Q: Which surface of the target, diadenosine tetraphosphate hydrolase, does this nanobody cover? The two chains, each numbered sequentially from its first residue, begin with the target: MATLFTKIIEGEIPGRFVWSDETCVAFLTIEPLTDGHTMVVPRAEIEQWTDADEQTWTHLQRVAGTIGRAQQAEWEAPRVGMLLEGFLVPHLHIHTWPAFSPDDFDPHAPMRDVTDERFDESAERLRSRLRADGHGDHVPGPGPLPA
The starting binder is: QVQLQESGGGLVQAGGSLTLSCAVSGLNLSIYLIGWFRQAPGKEREFVAAINWFDGKTYYTDSVKGRFTISRDNAKNTVFLQMNSLKPEDTAVYYCAAGGVLSMGHYGDEGSYKYWGQGTQVTVSS

Folding the sequences together gives this model.
């Protein structure tokens, strides 16, 4: 049975993608700690990061770093948070988010009442920044990923 | 316009059974955890049970394991809590709640749940 994230990658469930390559994708979470909060997800159904082979894990970290630097620059954030947990979705995902204080590391205090317009704006800000950083070949437009 | 609407509460004798329902609209349930919480008078709201809509995994607080069963009807976007062998200490207002499975919080923490119903009273008499 395909995981939740595979269904998002395949377009059955909507996602706001900001990155796509042969190994992984990245898309916004719907329960962000801050605007631009993104998850980096391998296309392979790897349950947890400790199961990933070194090549895959290294690639995911490079992508997370690229997205994190874009997040920091675009939101002018003093820090970028990074976290892996995975208790509810058994498909490896690396969280990255612009962080402005330690309060932005509280999983019990996600942003509330974020509109679709605000999500769309955040996604496009990050896409535009990643393009400006030279990664345009990996930055999809809005909507589902190409087949 | 997310709405969670509980029903099925009422008065029941100890040892009896009730089924609570929670009808959900305005959400794509495949990315949500749906939970039941309860609050007795003068107490903090506490976790009872949850179901991950996508894979059907269920979670229970220890005091209800073996007595309560959470289930879902995909066609009706409805979650059920079957409560058997009810005890007076189960008396509470029961709340349905929805939280994203992408939340970094724990399924038992009410802060992980973004949307809440209005509650339904369950009273278990001796």
């Amino acid at each position: 049975m395909a995981t939740l994230f595979t269904k998002i990658i395949e377009g059955e469930i909507p996602g706001r993608f900001v990155w796509s390559d042969e190994t992984c994708v990245a898309f916004l979470t719907i329960e962000p700690l801050t605007d631009g909060h993104t998850m980096v997800v391998p296309r392979a159904e790897i349950e947890q990061w400790t199961d990933a082979d070194e090549q895959t894990w290294t690639h995911l970290q490079r992508v997370a770093g690229t997205i994190g630097r874009a997040q920091q620059a675009e939101w002018e954030a003093p820090r970028v948070g990074m976290l892996l947990e995975g208790f509810l979705v058994p498909h490896l995902h690396i969280h990255t988010w612009p962080a402005f204080s330690p309060d932005d590391f509280d999983p019990h205090a996600p942003m509330r009442d974020v509109t679709d317009e605000r999500f769309d704006e955040s996604a496009e800000r990050l896409r535009s920044r990643l393009r400006a950083d030279g990664h345009g070949d990996h930055v999809p437009g809005p909507g589902p990923l190409p087949a | 316009q997310v709405q969670l609407q509980e029903s099925g509460g009422g008065l029941v004798q100890a040892g009896g059974s009730l089924t609570l329902s929670c009808a959900v609209s305005g959400l794509n349930l495949s990315i949500y955890l749906i939970g039941w919480f309860r609050q007795a008078p003068g107490k903090e709201r506490e976790f009872v049970a949850a179901i991950n809509w996508f894979d059907g995994k269920t979670y229970y607080t220890d005091s209800v394991k073996g007595r309560f069963t959470i289930s879902r009807d995909n066609a009706k976007n409805t979650v059920f809590l079957q409560m058997n062998s009810l005890k007076p200490e189960d008396t509470a207002v029961y709340y349905c709640a929805a939280g994203g499975v992408l939340s970094m919080g724990h399924y038992g923490d009410e802060g992980s749940y973004k949307y809440w119903g209005q509650g339904t009273q369950v009273t278990v008499s001796s």

A: It covers a mostly greasy surface with a few charges around it. On the target, L4, F5 and K7 lie on a helix, I30 and E31 on a nearby loop, and M39, L83, H95 and W97 on strands. The loop residues L88, V89, H108 and R112 complete the patch.

The binder's third loop, CDR3, does most of the work. Its M104 reaches in among L33, L83, H95, W97 and P107, L102 rests against F5, I30 and M39, and V101 meets V89. The backbones of G100 and K114 hydrogen-bond to E31 and R112. From CDR2, F54 covers T3, L4 and K7, while N52 bonds to the backbone of L88. From CDR1, I31 and Y32 sit against I30. These contacts and every outcome below are a structure prediction model's reading of the interface, and nothing here has been measured at the bench.

Q: Trial 1 is F54L, in CDR2. Is the target predicted to be bound less tightly after this mutation?

A: Yes, less tightly, according to the prediction. In the parent sequence, F54 lies over T3, L4 and K7 of the target. With L54 the model no longer settles on a trustworthy placement, so no new contacts can be read. Leucine is greasy too, so the likely loss is the broad aromatic ring. The parent sequence keeps F54.

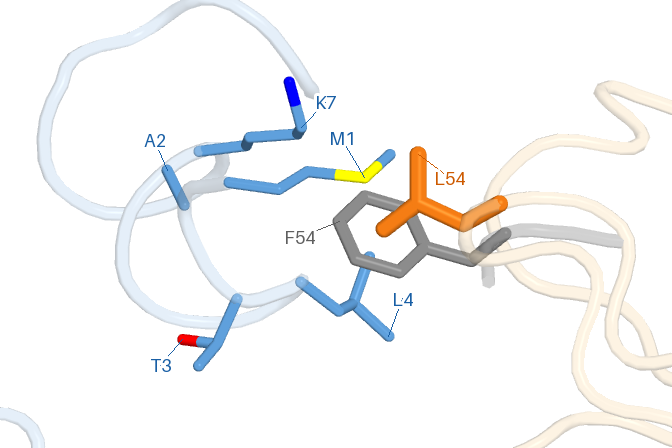
F54L in close-up, with the old side chain in gray, the new one in orange and target residues including T3, L4 and K7 in blue. The close-ups each come from a single predicted structure, whose polar contacts are dashed; the discussion ignores those that don't recur across predictions.

Q: Trial 2 moves to CDR3 with L102V. Could it give the binder a tighter predicted hold on the target?

A: No, the predicted hold stays similar. L102 touches F5, I30 and M39 of the target; V102 keeps F5 and M39 but gives up I30. Valine is a smaller version of the same greasy character, which probably explains why so little changes. L102 stays in the parent sequence.

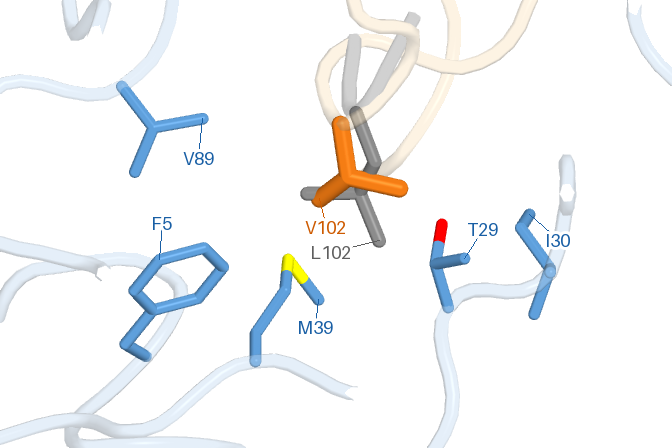
L102V in close-up, with target residues including F5, I30 and M39.

Q: Trial 3 makes two CDR3 changes together, D109S and Y113S. Is the pair predicted to be affinity-enhancing, affinity-reducing or affinity-neutral?

A: Affinity-neutral, by the prediction. D109 rests against the target's H108, and S109 does the same while adding a hydrogen bond to it. Y113 only grazes R112, whereas S113 bonds to R112 through its backbone. The binder's H106 also comes to lie against H108. These extra contacts bring no predicted gain, and the contacts don't show why. Neither mutation is carried forward.

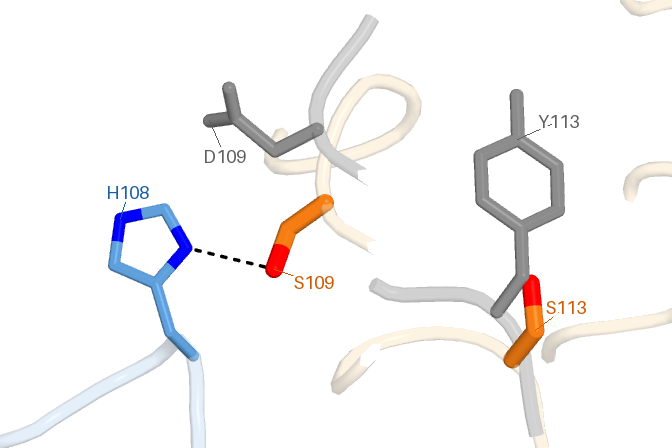
D109S and Y113S in close-up, with the target's H108.

Q: Trial 4 is Y59W, in CDR2. How would you describe its predicted impact on binding?

A: Negligible, most likely. Y59 makes only marginal contact with the target's L88, and W59 lies more fully against it. One large aromatic side chain replaces another, so the character of this spot hardly changes, which may be why the prediction doesn't either. The parent sequence keeps Y59.

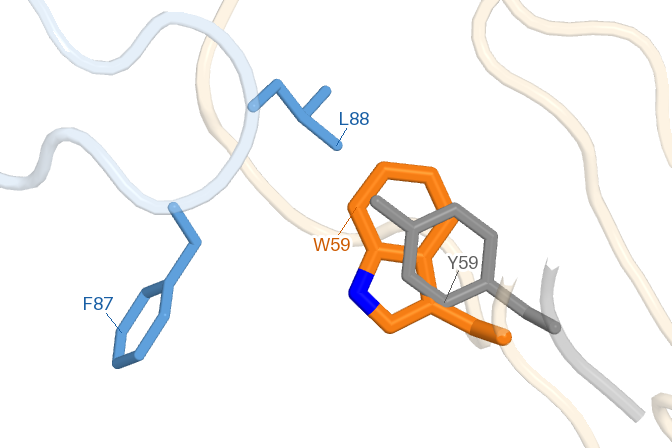
Y59W in close-up, with F87 and L88 of the target.

Q: Trial 5 combines L102D and D109E, both in CDR3. Is the target predicted to be bound less tightly with the two together?

A: No, more tightly, and the predicted gain is a plain one. L102 has only greasy contacts, with F5, I30 and M39. D102 still touches M39, but now also meets T29, hydrogen-bonding to it and to the backbone of I30. E109 rests against H108 just as D109 does. Elsewhere, K114 gains contact with E31 while M104 loses P107.

The new polar bonds at 102 are a plausible reason, but the mutations arrive together, so neither can be given the credit. Both enter the parent sequence.

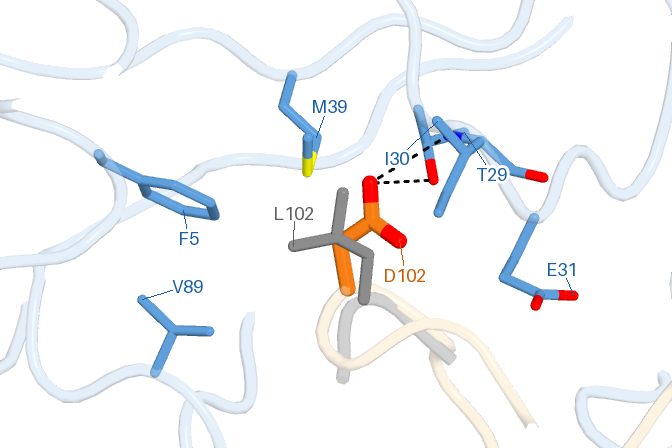
L102D in close-up, with target residues including T29, I30 and M39.

Q: Trial 6 puts a large ring into CDR3 with G105F. Could that give a tighter predicted hold?

A: No, the predicted hold stays similar. G105 just brushes P107 and H108 of the target, while F105 lies against L88. D102 also picks up contact with F5. The added greasy contact is apparently tolerated without being rewarded, and the contacts don't say why. G105 remains.

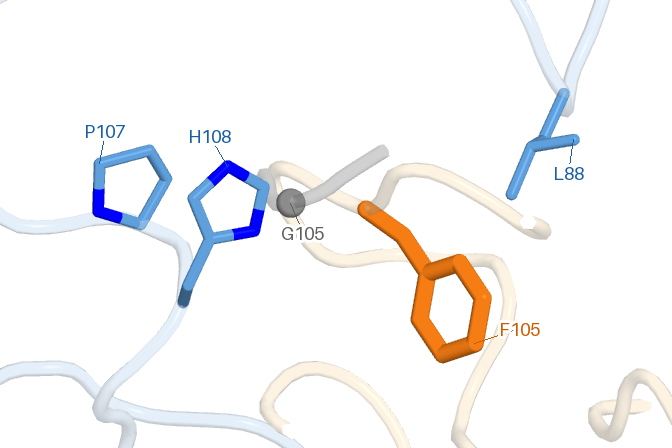
G105F in close-up, with L88, P107 and H108 of the target.

Q: Trial 7 returns to CDR2 with F54I. Is it predicted to be affinity-enhancing, affinity-reducing or affinity-neutral?

A: Affinity-reducing, and by a large margin in the prediction. F54 still covers T3, L4 and K7 in the parent sequence, and with I54 the model again finds no placement it trusts. Isoleucine, like leucine, is greasy but has no ring, so both results fit the inference that this spot needs an aromatic side chain. F54 stays.

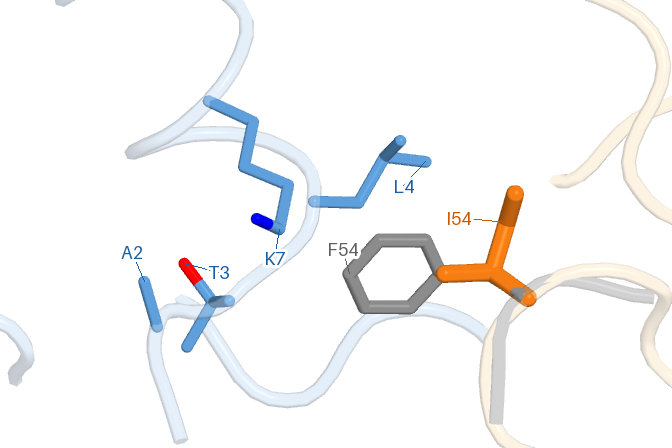
F54I laid onto the earlier design's pose, with target residues including T3, L4 and K7.

Q: Trial 8 is N28M, in CDR1. What is its predicted impact on binding?

A: Negative, most likely, and strongly so. N28 has only slight contact with I13 and P14 of the target, yet with M28 the predicted placement becomes unreliable. Methionine swaps a polar side chain for a greasy one, but such a small contact doesn't explain so large a drop. N28 is kept.

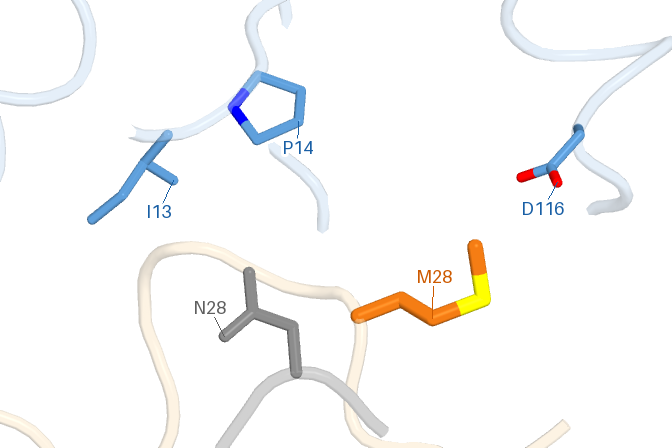
N28M laid onto the earlier design's pose, with I13 and P14 of the target.

Q: Trial 9 is S103N, in CDR3. Is the target predicted to be bound less tightly after it?

A: No, much more tightly, by the prediction. S103 rests against the target's E31 without bonding to it. N103 keeps that contact and adds a hydrogen bond to E31, and the backbone of H106 gains one to H108. Asparagine's longer polar side chain probably suits the acidic E31 better than serine's short one. N103 joins the parent sequence.

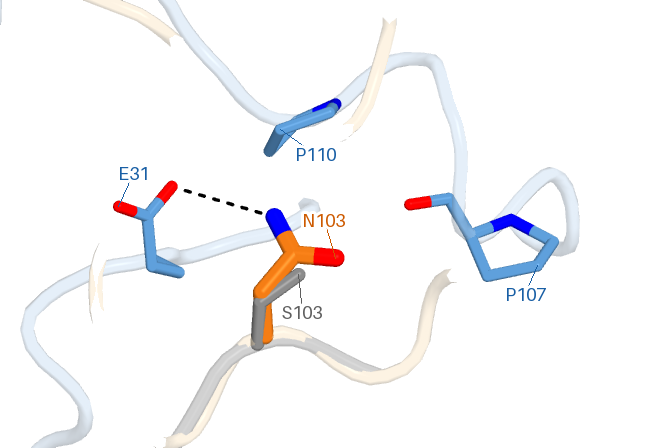
S103N in close-up, with target residues including E31.

Q: Trial 10 places two acids in CDR1, S30D and Y32D. Could they give a tighter predicted hold?

A: No, a far looser one, if the prediction is right. S30 merely skims L4 and I13 of the target, while Y32 lies against I30. With both aspartates in place, the model has no reliable placement for the binder. Putting negative charge beside greasy residues is a likely cause, though the pair can't show which mutation does the harm. S30 and Y32 both stay.

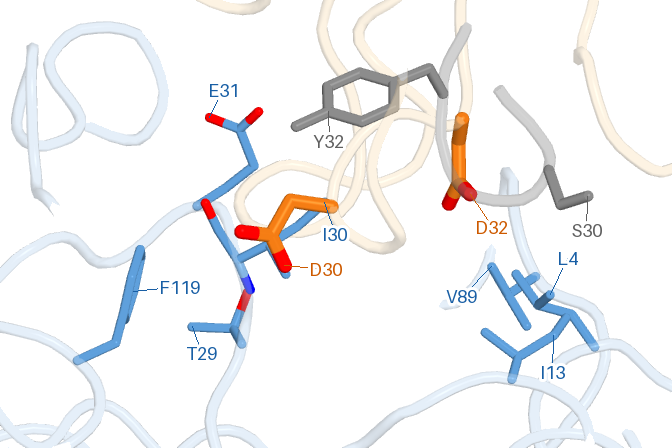
S30D and Y32D laid onto the earlier design's pose, with target residues including L4, I13 and I30.

Q: Trial 11 exchanges one basic residue for another, K114R in CDR3. Is it predicted to be affinity-enhancing, affinity-reducing or affinity-neutral?

A: Affinity-neutral, by the prediction. K114 forms a salt bridge with the target's E31, touches R112 and hydrogen-bonds to the backbone of I30. R114 keeps only the bond to I30, and N103 loses its bond to E31. The positive charge is retained, which may help offset those losses, though the contacts alone would suggest a worse result. K114 stays.

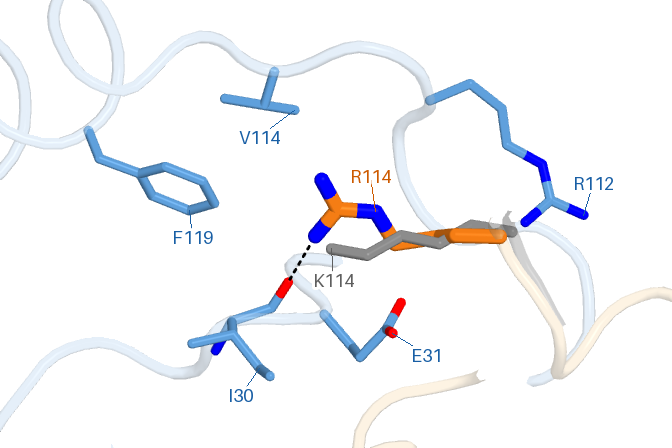
K114R in close-up, with target residues including I30, E31 and R112.

Q: Trial 12 is E109S, in CDR3. How would you describe its predicted impact?

A: Negligible, most likely. E109 and S109 both rest against the target's H108. Losing the negative charge seems to matter little here, presumably because that contact survives without it. The parent sequence keeps E109.

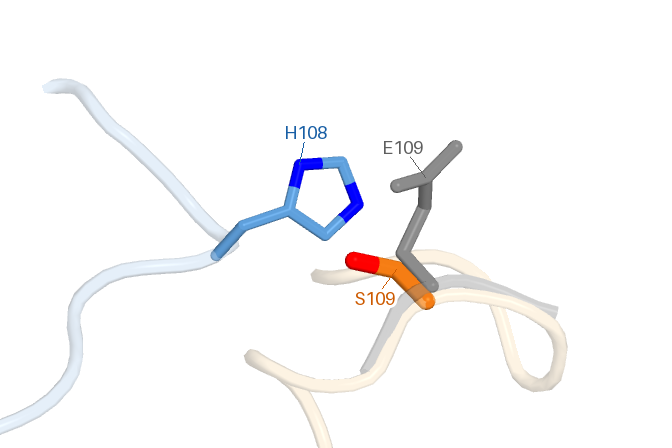
E109S in close-up, with H108 of the target.

Q: Trial 13 revisits CDR3 with D102T. Is the target predicted to be bound less tightly after this mutation?

A: No, more tightly, a plain predicted gain. D102 bonds to T29 and to the backbone of I30, and touches M39. T102 gives up the I30 bond but keeps the one to T29, and it lies against both F5 and M39. Threonine is uncharged, part polar and part greasy, which probably suits a spot where T29 sits close to F5 and M39. T102 enters the parent sequence.

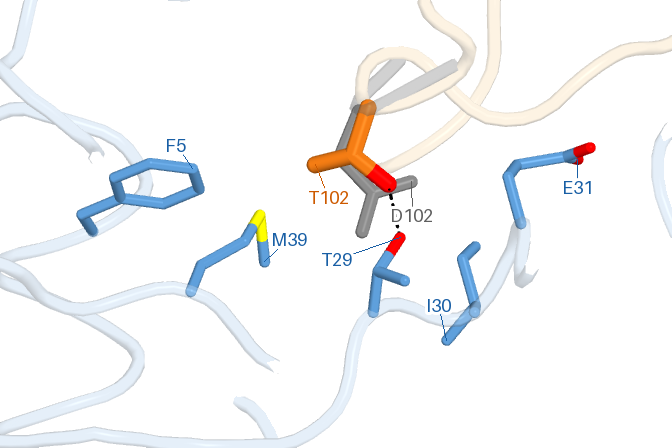
D102T in close-up, with target residues including F5, T29, I30 and M39.

Q: Trial 14 is G100R, which brings a positive charge near the target's E31. Could it give a tighter predicted hold?

A: No, a much looser one, according to the prediction. G100 has no side chain to speak of and bonds to E31 through its backbone. With R100 the model can't place the binder with confidence. The likely problem is bulk, which any attraction between opposite charges fails to repay. G100 is retained.

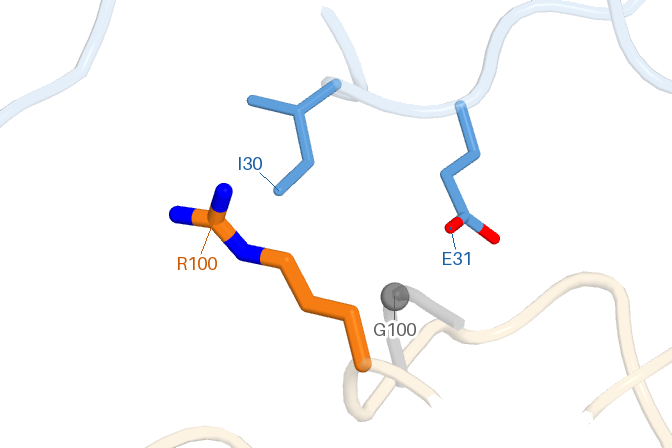
G100R in close-up, with I30 and E31 of the target.

Q: Trial 15 is T102I, in CDR3. Is it predicted to be affinity-enhancing, affinity-reducing or affinity-neutral?

A: Affinity-reducing, by a large predicted margin. I102 still touches F5 and M39, but the hydrogen bond to T29 is gone. Other contacts go too: M104 with W97, the H106 backbone with H108, and K114 with the backbone of I30. Isoleucine can't make the polar contact that threonine makes, which is probably part of the cost. T102 stays.

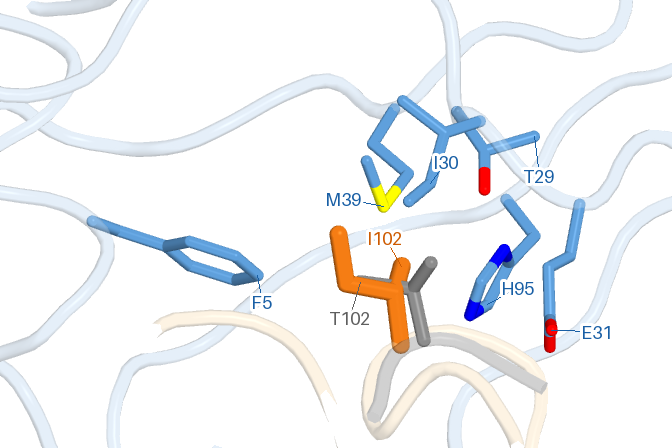
T102I in close-up, with target residues including F5, T29 and M39.

Q: Which design is the overall best, then, and how does it differ from the start?

A: It is the parent sequence as it stands after D102T, carrying L102T, S103N and D109E relative to the start. It is predicted to bind far more tightly than the starting design, with a confidently modelled interface. The full sequence is: QVQLQESGGGLVQAGGSLTLSCAVSGLNLSIYLIGWFRQAPGKEREFVAAINWFDGKTYYTDSVKGRFTISRDNAKNTVFLQMNSLKPEDTAVYYCAAGGVTNMGHYGEEGSYKYWGQGTQVTVSS

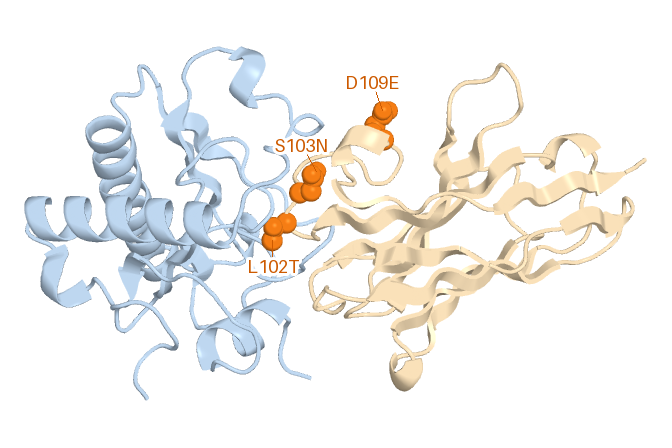
The whole final complex, with the target in pale blue, the binder in pale orange and the side chains that differ from the start as orange spheres.

Q: What does this target want from a binder?

A: The predictions favor an aromatic side chain at 54, over T3, L4 and K7, since neither leucine nor isoleucine replaces phenylalanine there. At 102 they favor a small side chain that is both polar and greasy, able to bond to T29 while touching F5 and M39. Threonine does best, and isoleucine is to be avoided. Aspartate also looks better than leucine, but that comparison includes D109E.

At 103, asparagine is favored over serine beside E31, although its bond to E31 can't be the whole story, because K114R loses it at no predicted cost. A basic residue suits 114, near E31, and either lysine or arginine will do. Glycine belongs at 100, where arginine's bulk is poorly tolerated.

M104, among L33, L83, H95 and W97, looks like a greasy anchor worth keeping, though it is never varied. Position 109 is forgiving beside H108, and added aromatic bulk at 59 or 105 brings no predicted benefit. In CDR1, it is best to keep N28 and to avoid placing acids at 30 and 32 together.